# Side-chain swaps in a minibinder against FliW

The target is the flagellar assembly factor FliW from Bacillota.

Target sequence: MGKIKIETKYLEELEVENENILSFPNGILGFENSTRFVLIDFPNNSLFKFLQDVDNVDICFILINPWDFFEDYEIDIPDKELDTIDLNPQIENSLEVYSIVTLGNSLNESTANLLAPIIINIKSKIGKQYVLTYTSYSTKHKLIAKGADE

Starting binder: SLESLSSEDKLAFLRLNLLAIRKRYGKSPGGERLERAMEEYYREVAPYLSPEEKEEFERQMEEVRRRR

Computed backbone of the complex, before any changes:
């Protein structure tokens, strides 16, 4: 049948559709052997998602849509990188972009990696982490800016 | 459920929910809506929190109150 059971780090056991499993052929930086993931919505809010390794319960990334926190975020992804995830420019709304969040010891210390976004083609189910070039973005942009806290 | 999570995973959930509350209410004038939302969330989850997790929440609440 088209469903599998997976163990998740934060949400216990879940049933997921087999067709919703994402392939990351080169993994994620530092986790190059993690090649099969599923996106899982965070309960009770839409700001966060989990990117859960299907084969290793302990490997789970917290994701945001970076534009929810950083309105002026801009990315330029070369066509050759989009080709590696089989992106068809004729098909609308097939590309999703996420940033990995690192939780800090306090809320003011939580950060997003804007330098190396996760890009996913939701039609081909292929994703990758791409390190942006020609940018001043870093791996540690605070989710709660000083001005927002004032 | 929250009870079934390890302490580390409960802290992660607490922090993610607090981030969502602060994002939603963090620009409210005077900070009253933010404080009230955080207090309501605390009331809901406090029975399931360890002493360490309660200290984390109280630290966040003091930070919010100081900005008022």
């Amino acid at each position: 049948m088209g469903k599998i059971k997976i163990e998740t780090k934060y949400l216990e056991e879940l049933e997921v559709e087999n067709e919703n499993i994402l392939s990351f052929p080169n993994g994620i930086l530092g986790f190059e052997n993690s090649t099969r993931f599923v996106l899982i919505d965070f309960p009770n809010n839409s700001l966060f998602k989990f990117l859960q390794d299907v084969d290793n319960v302990d490997i789970c990334f917290i994701l945001i849509n970076p534009w929810d926190f950083f309105e002026d975020y801009e990315i330029d992804i070369p066509d050759k990188e989009l080709d590696t995830i089989d992106l068809n420019p004729q098909i609308e709304n097939s590309l999703e972009v996420y940033s990995i969040v690192t939780l800090g010891n306090s809320l003011n210390e939580s950060t997003a990696n804007l330098l190396a976004p996760i890009i996913i083609n939701i039609k081909s189910k292929i994703g990758k982490q791409y390190v942006l070039t020609y940018t001043s973005y870093s791996t540690k942009h605070k989710l709660i800016a000083k001005g927002a806290d004032e | 459920s929250l009870e079934s999570l390890s302490s580390e995973d409960k802290l992660a959930f607490l922090r993610l929910n607090l981030l969502a509350i602060r994002k939603r209410y963090g620009k409210s004038p005077g900070g009253e809506r933010l404080e009230r939302a955080m207090e309501e969330y605390y009331r809901e989850v406090a029975p399931y929190l360890s002493p360490e997790e309660k200290e984390e929440f109280e630290r966040q609440m003091e930070e919010v109150r100081r900005r008022r």

All structures and binding effects here are predictions from modelled interfaces, not measurements.

## Round 1

The binder swaps arginine 15 to tyrosine and leucine 16 to serine, both in helix 1. Arg15 hydrogen-bonds to the backbone of target Gly104 and Asn105, while Leu16 nestles among target Phe42, Phe48, Phe50, Ile62 and Leu103. Computed against the starting design, the pair is strongly negative for binding. No reliable pose emerges. Small, polar serine probably leaves the hydrophobic pocket unfilled, though tyrosine may share the blame.

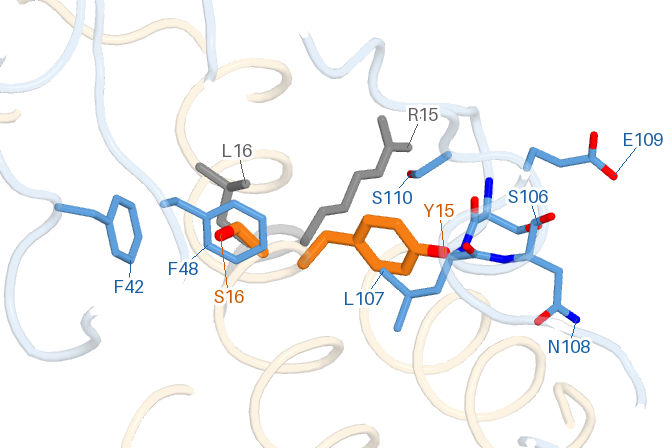
Leucine 16 to serine and arginine 15 to tyrosine, overlaid on the earlier pose near target Phe42, Phe48 and Leu107, with old side chains gray, new ones orange and target residues blue. Throughout, dashed lines are the polar contacts of just the one model drawn; the description keeps to bonds found in a majority of the models.

## Round 2

Binder aspartate 9 goes to arginine and alanine 20 to asparagine. The originals rest on target Tyr10 and Asn45, respectively. The predicted interaction loses strength against the running best. The variant's placement is uncertain, but arginine may repel target Lys9, or asparagine may crowd the Asn45 loop.

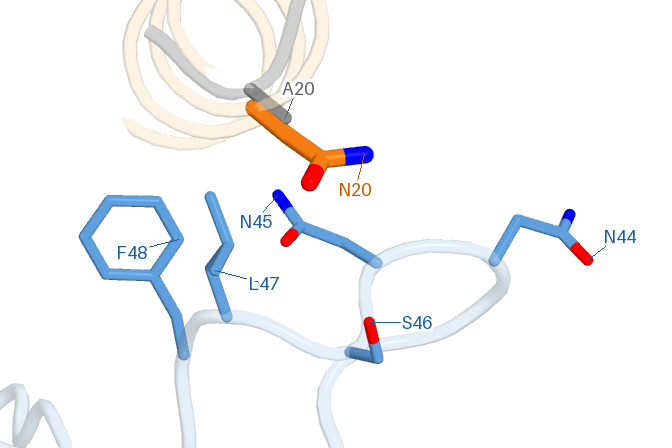
Alanine 20 to asparagine, near target Asn45, Leu47 and Phe48.

## Round 3

Binder phenylalanine 13 goes to threonine and arginine 15 to lysine. Phe13 contacts target Leu11, Phe42 and Pro43, and Arg15 lies against target Asn105 and Leu107. The computed verdict is stabilizing for binding, and both swaps enter the running best.

Thr13 meets target Tyr10 and Phe42. Lys15 keeps arginine's backbone hydrogen bonds and adds packing with target Leu103, which may suit its slimmer tip. Elsewhere, binder Asp9 gains a salt bridge to target Lys9, while binder Arg67 loses one to target Asp149. Neither swap can be credited alone.

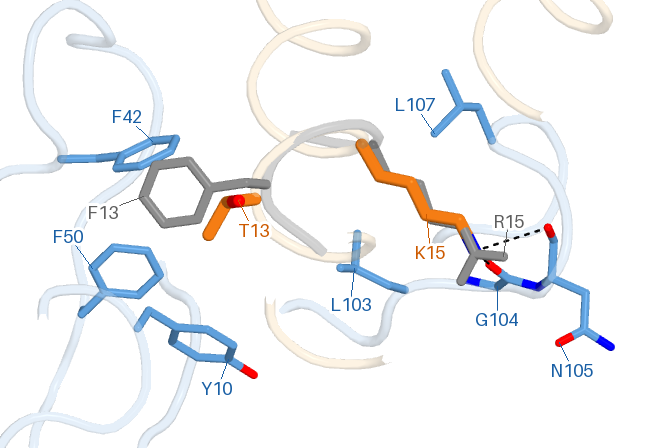
Arginine 15 to lysine and phenylalanine 13 to threonine, near target Tyr10, Phe42, Leu103 and Gly104.

## Round 4

Binder leucine 16 goes to isoleucine and leucine 19 to glutamine. Leu16 occupies the phenylalanine-lined pocket, and Leu19, one turn along, touches target Phe48, Leu107 and Ile144. These swaps are predicted to weaken binding greatly, leaving no dependable pose. Isoleucine's branching may fit poorly, and glutamine probably brings a polar amide into oily surroundings.

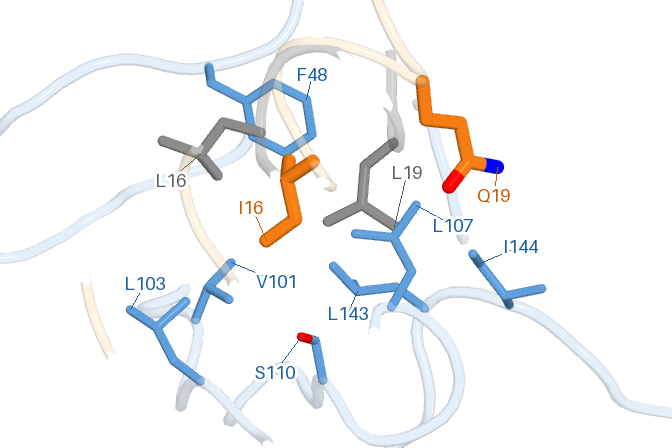
Leucine 16 to isoleucine and leucine 19 to glutamine, near target Phe48, Leu103 and Ile144.

## Round 5

Binder leucine 19 goes to methionine and lysine 27 to tryptophan. Leu19 covers the patch around target Phe48, while Lys27, in a loop, only grazes target Asp149. Predicted affinity drops sharply. With the pose unresolved, the cause could be methionine's flexibility or the loss of positive charge near the target's acidic tail.

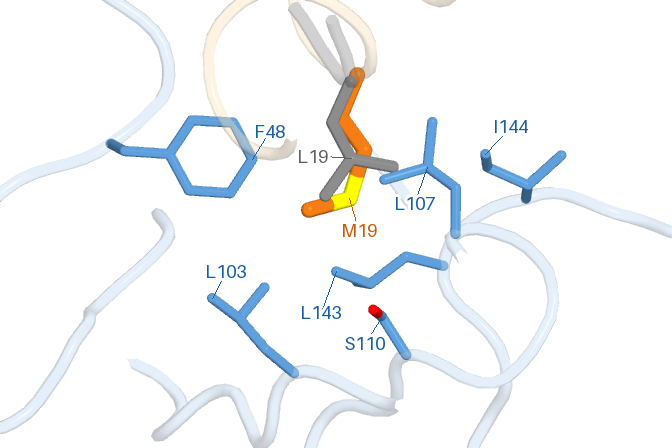
Leucine 19 to methionine, near target Phe48, Leu107 and Ile144.

## Round 6

The binder swaps threonine 13 to serine and, in helix 3, glutamine 60 to leucine and arginine 67 to lysine. Thr13 contacts target Tyr10 and Phe42, Gln60 leans on target Leu107, and Arg67 brushes target Asn108 and Lys146. Modelled in complex, the variant is seemingly a stronger binder and becomes the running best.

Ser13 and Lys67 make only faint contact. Leu60 gives target Leu107 a nonpolar partner, a plausible but unisolated source of the gain. Nearby, binder Glu63 trades a hydrogen bond to target Asn108 for one to the Leu107 backbone.

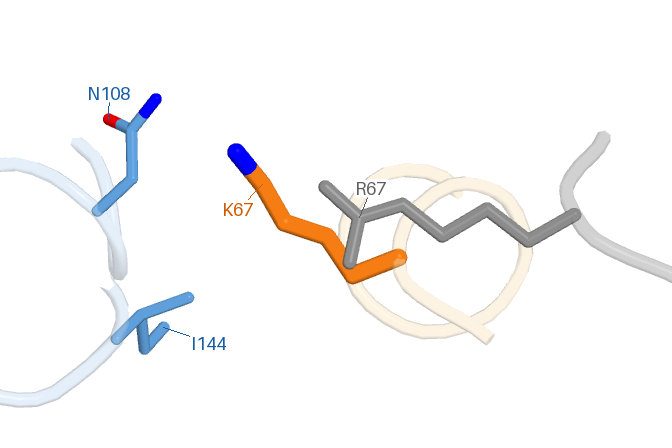
Arginine 67 to lysine, near target Asn108 and Ile144, with the old binder overlaid on the new pose.

## Round 7

Binder leucine 5 goes to phenylalanine and lysine 23 to glutamate. Leu5, in the opening loop, touches target Tyr10. Lys23 lies along target Leu47 and hydrogen-bonds to the backbone of target Asp68. Against the running best, the computed outcome is heavily negative, with no trustworthy pose. Glutamate cannot donate that hydrogen bond, which may matter, as may phenylalanine's bulk.

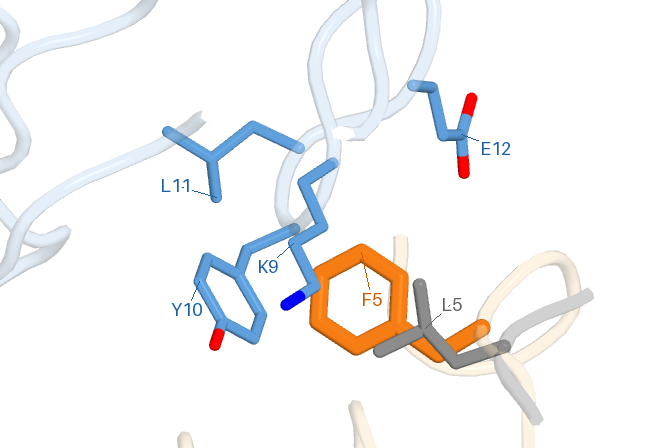
Leucine 5 to phenylalanine, near target Tyr10 and Leu11.

## Round 8

Binder lysine 15 and lysine 27 both go to glutamate. Lys15 spans target Leu103 and Leu107 and bonds to the Gly104 backbone, while Lys27 now touches target Glu150. The modelled interaction loses much of its strength. The geometry is unsettled, but Glu15 probably forfeits the backbone bond, and Glu27 may repel the acidic tail.

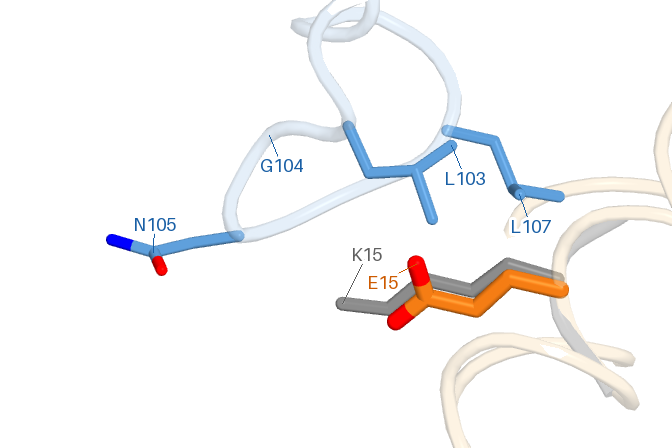
Lysine 15 to glutamate, near target Leu103, Gly104 and Leu107.

## Round 9

The binder swaps leucine 18 to phenylalanine, lysine 27 to asparagine and glutamate 63 to tyrosine. Leu18 skims target Leu107, Lys27 meets target Glu150, and Glu63 bonds to the backbone of target Leu107 and Asn108. The predicted verdict is strongly destabilizing.

Phe18 packs against target Leu107, and Asn27 scarcely reaches target Glu150. Tyr63 hydrogen-bonds to target Asn108 but lacks the backbone bonds. That loss may be costly, since a carboxylate suits the exposed amides at the start of a helix.

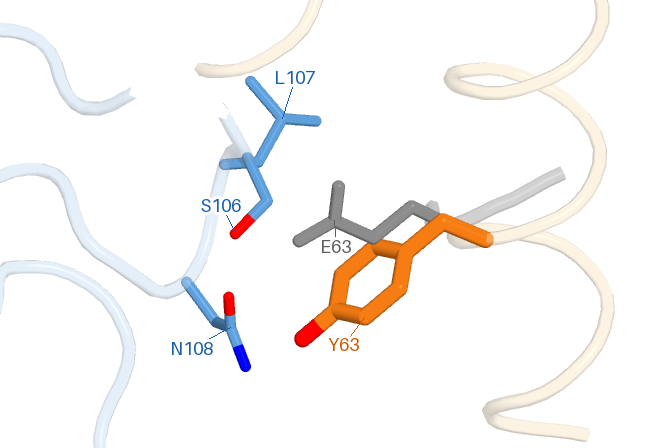
Glutamate 63 to tyrosine, near target Ser106, Leu107 and Asn108.

## Round 10

Binder lysine 15 goes to methionine and lysine 67 to alanine. Lys15 bonds to target Gly104, whereas Lys67 lightly touches target Asn108 and Ile144. The swaps are expected to weaken binding severely. No clear pose results, but methionine's inability to donate a hydrogen bond is a reasonable suspect.

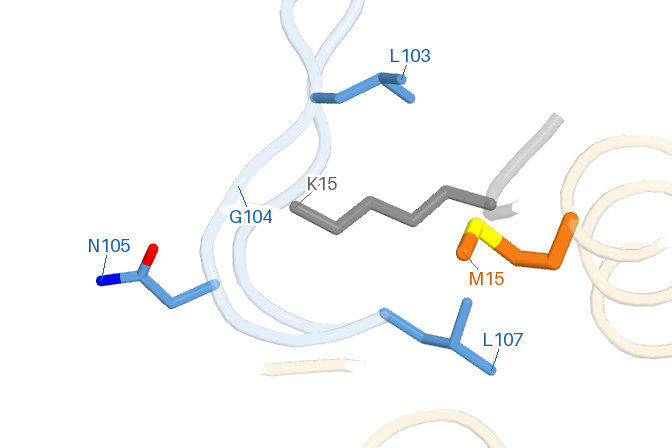
Lysine 15 to methionine, near target Leu103 and Gly104.

## Round 11

The binder swaps asparagine 17 to tyrosine, lysine 27 to methionine and lysine 67 to leucine. Asn17 sits against target Phe42, Lys27 against target Glu150, and Lys67 at the interface rim. Predicted affinity falls steeply, and the binder cannot be placed reliably. Tyrosine may be too large, or removing positive charges may hurt against this acidic target.

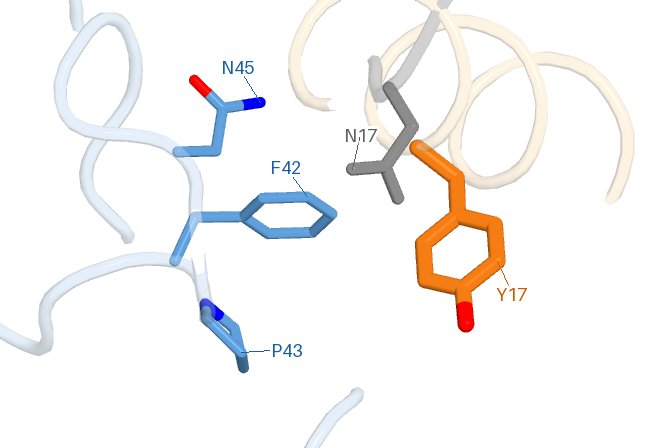
Asparagine 17 to tyrosine, overlaid on the earlier pose near target Phe42, Pro43 and Asn45.

## Round 12

Binder aspartate 9 goes to asparagine and lysine 15 to threonine. Asp9 pairs with target Lys9, and Lys15 reaches target Gly104. In the model, the variant appears to be a weaker binder.

It also sits differently. Asn9 contacts target Ile28 and Phe31 and bonds to target Gln129 and the Leu29 backbone, while Thr15 bonds to the backbone of target Leu103. The original charged residues may help hold the helix in position.

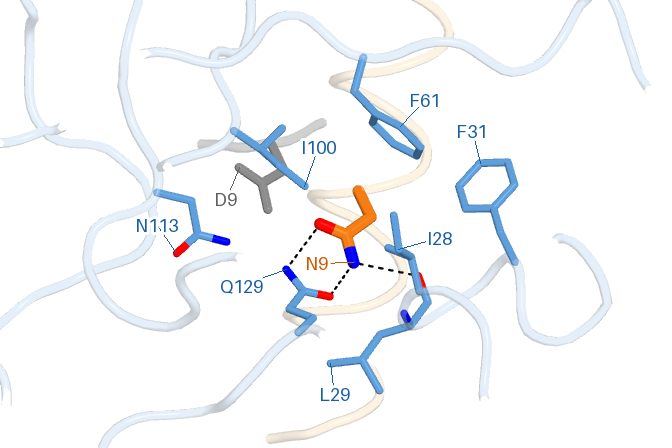
Aspartate 9 to asparagine, near target Ile28, Leu29, Phe31 and Gln129, with the old binder overlaid on the new pose.

## Round 13

Binder leucine 16 goes to phenylalanine and glutamate 63 to leucine. Leu16 fills the hydrophobic pocket, and Glu63 holds the backbone of target Leu107 and Asn108. The computed result is far below the running best and yields no credible pose. Phenylalanine may overfill the pocket, and a leucine side chain cannot replace glutamate's hydrogen bonds.

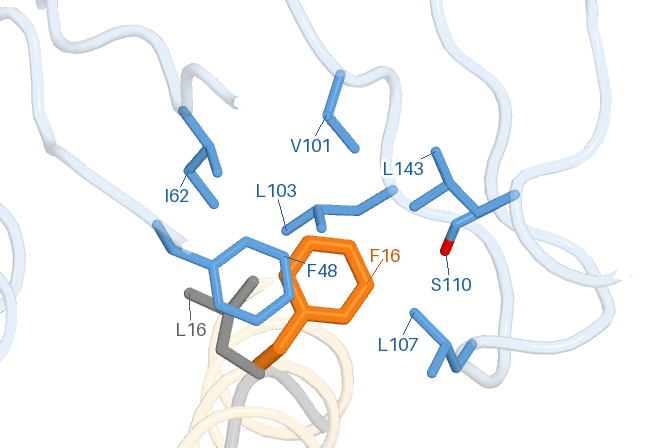
Leucine 16 to phenylalanine, near target Phe48, Ile62 and Leu103.

## Round 14

Binder asparagine 17 goes to methionine and glutamate 63 to histidine. Asn17 borders target Phe42, and Glu63 engages target Ser106 through Asn108. The predicted interaction becomes much weaker. New contacts cannot be assigned, though histidine is probably a poor substitute for the carboxylate.

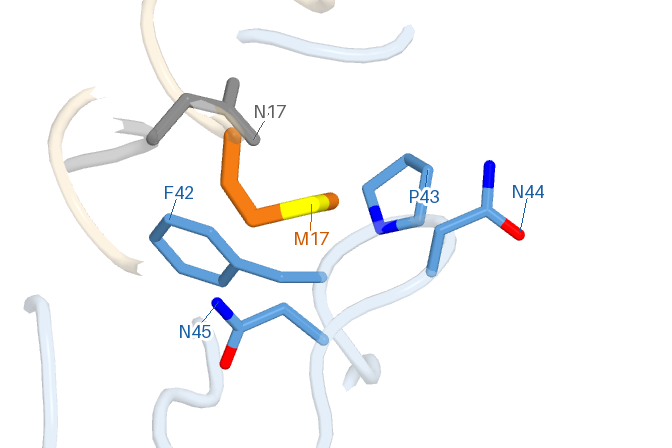
Asparagine 17 to methionine, near target Phe42 and Asn45.

## Round 15

Binder lysine 27 goes to asparagine and valine 64 to phenylalanine. Lys27 contacts target Glu150, and Val64, in helix 3, just reaches target Leu107. The modelled verdict is roughly neutral, so the running best stands.

Asn27 has no lasting contact, while Phe64 settles against target Leu107 and Ile144. The loss and gain may cancel, or both may be minor.

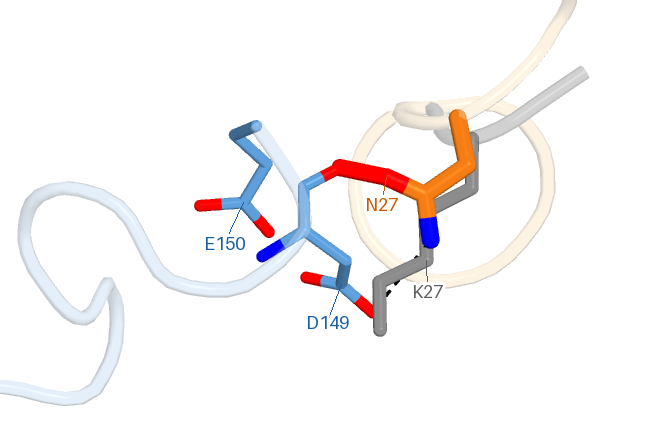
Lysine 27 to asparagine, near target Asp149 and Glu150.

## Round 16

The binder swaps lysine 15 to methionine, glutamate 63 to aspartate and lysine 67 to tyrosine. Lys15 and Glu63 bond to the target backbone between Gly104 and Asn108, while Lys67 grazes target Asn108 and Ile144. The swaps are predicted to weaken binding greatly, with no convincing pose. Methionine lacks a donor and aspartate may be too short, so both holds on that backbone could fail.

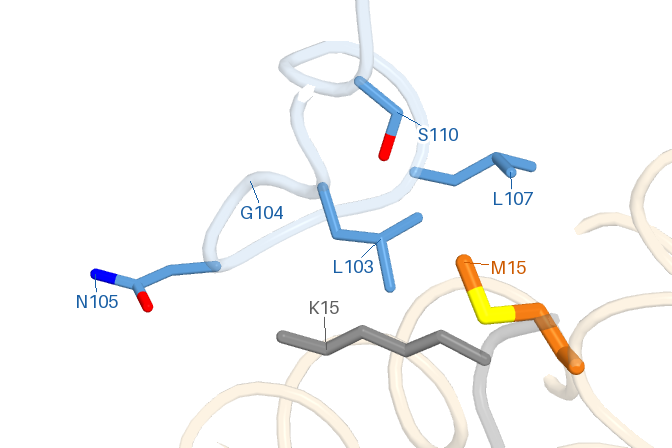
Lysine 15 to methionine, near target Gly104, Asn105 and Leu107.

## Round 17

Binder alanine 12 goes to threonine and serine 13 to phenylalanine. Ala12 rests on target Tyr10, and Ser13 only skims target Tyr10 and Phe42. Predicted affinity goes up, and both swaps join the running best.

Thr12 spans target Tyr10 and Leu103, and the restored Phe13 again covers target Leu11, Phe42 and Pro43. Fuller hydrophobic packing probably helps, although Phe13 was also removed in an improving round, so its own share is unclear.

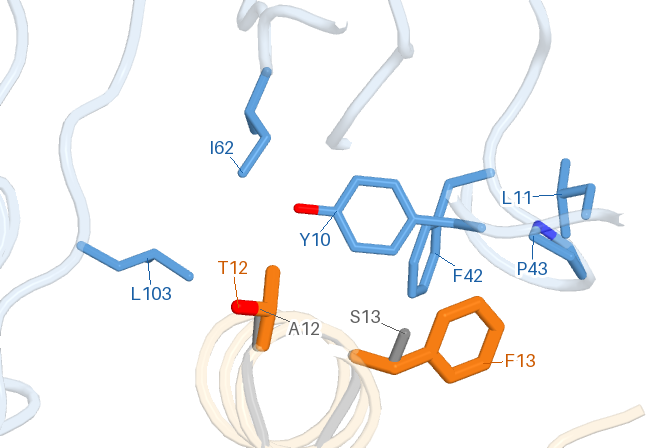
Serine 13 to phenylalanine and alanine 12 to threonine, near target Tyr10, Leu11, Phe42 and Leu103.

## Round 18

Binder alanine 20 goes to leucine and lysine 23 to arginine. Ala20 lightly touches target Asn45, Leu47 and Phe48, while Lys23 engages target Leu47 and the Asp68 backbone. As modelled, the variant seems a much weaker binder.

Leu20 packs against target Asn45 and Leu47, and Arg23 keeps lysine's contacts while adding target Phe69. These local contacts do not explain the drop. Binder Asp9 loses its salt bridge to target Lys9, so the added bulk may shift the helix.

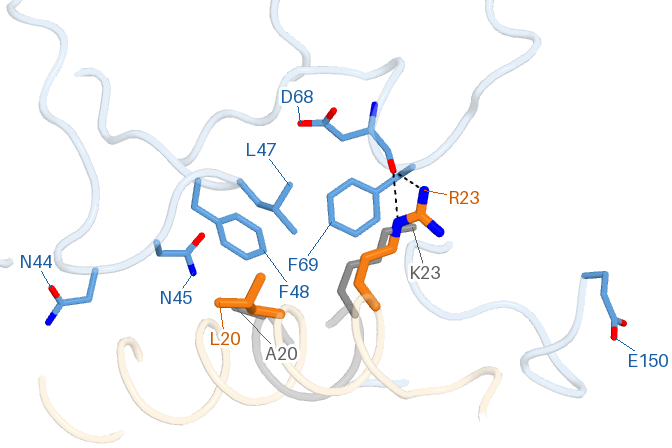
Lysine 23 to arginine and alanine 20 to leucine, near target Asn45, Leu47, Asp68 and Phe69.

## Round 19

The binder swaps lysine 15 to glutamate, lysine 27 to glutamate and glutamate 56 to alanine. Lys15 bonds to target Gly104, Lys27 now forms a salt bridge with target Glu150, and Glu56, in helix 3, brushes target Asn105. Computed against the running best, the outcome is strongly negative.

Glu15 still lies on target Leu103 and Leu107 but lacks the backbone bond, and neither Glu27 nor Ala56 keeps a stable contact. This suggests that packing cannot make up for the lysines' charged tips.

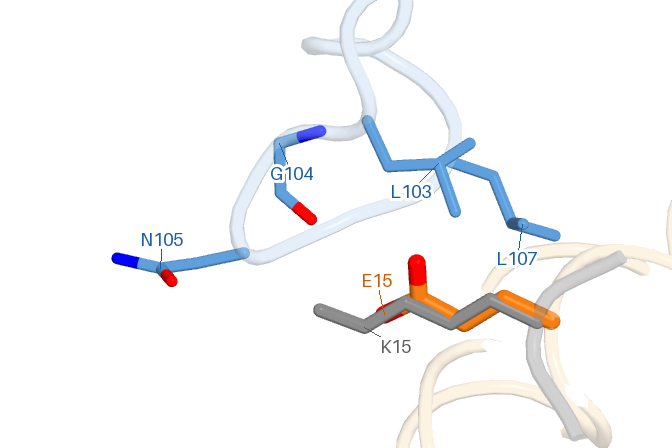
Lysine 15 to glutamate, near target Leu103, Gly104 and Leu107.

## The resulting design

The overall best comes from round 17 and is predicted to bind far better than the start. Its net swaps are alanine 12 to threonine, arginine 15 to lysine, glutamine 60 to leucine and arginine 67 to lysine.

Final binder: SLESLSSEDKLTFLKLNLLAIRKRYGKSPGGERLERAMEEYYREVAPYLSPEEKEEFERLMEEVRRKR

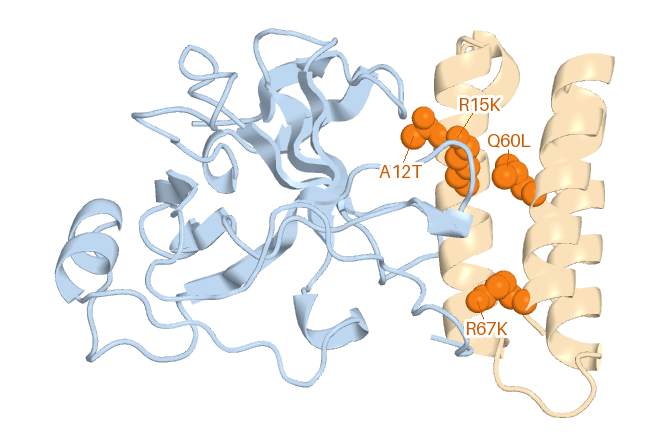
The whole final complex, with the target pale blue, the binder pale orange and side chains that differ from the start as orange spheres.

## What FliW wants from a binder

Every round combines swaps, so preferences at single positions are inferences. The predictions favor a hydrophobic face on binder helix 1, with Leu16 in the target's phenylalanine-lined pocket and Leu19 against target Phe48, Leu107 and Ile144. Binder Thr12, Phe13 and Leu60 extend this packing, though position 13 also tolerates small polar residues.

Around that core, they favor binder Lys15 and Lys23 as donors to the backbone of target Gly104 and Asp68, and binder Glu63 as an acceptor at target Leu107 and Asn108. Charge pairs line the edges: binder Asp9 with target Lys9 and, perhaps less critically, binder Lys27 with target Glu150.

The predictions disfavor reshaping binder leucines 16 and 19, even with other hydrophobic residues, removing the positive charge at 15, or replacing Glu63. Variants with acidic residues at binder positions 23 or 27, or larger ones at 17 or 20, also fare poorly.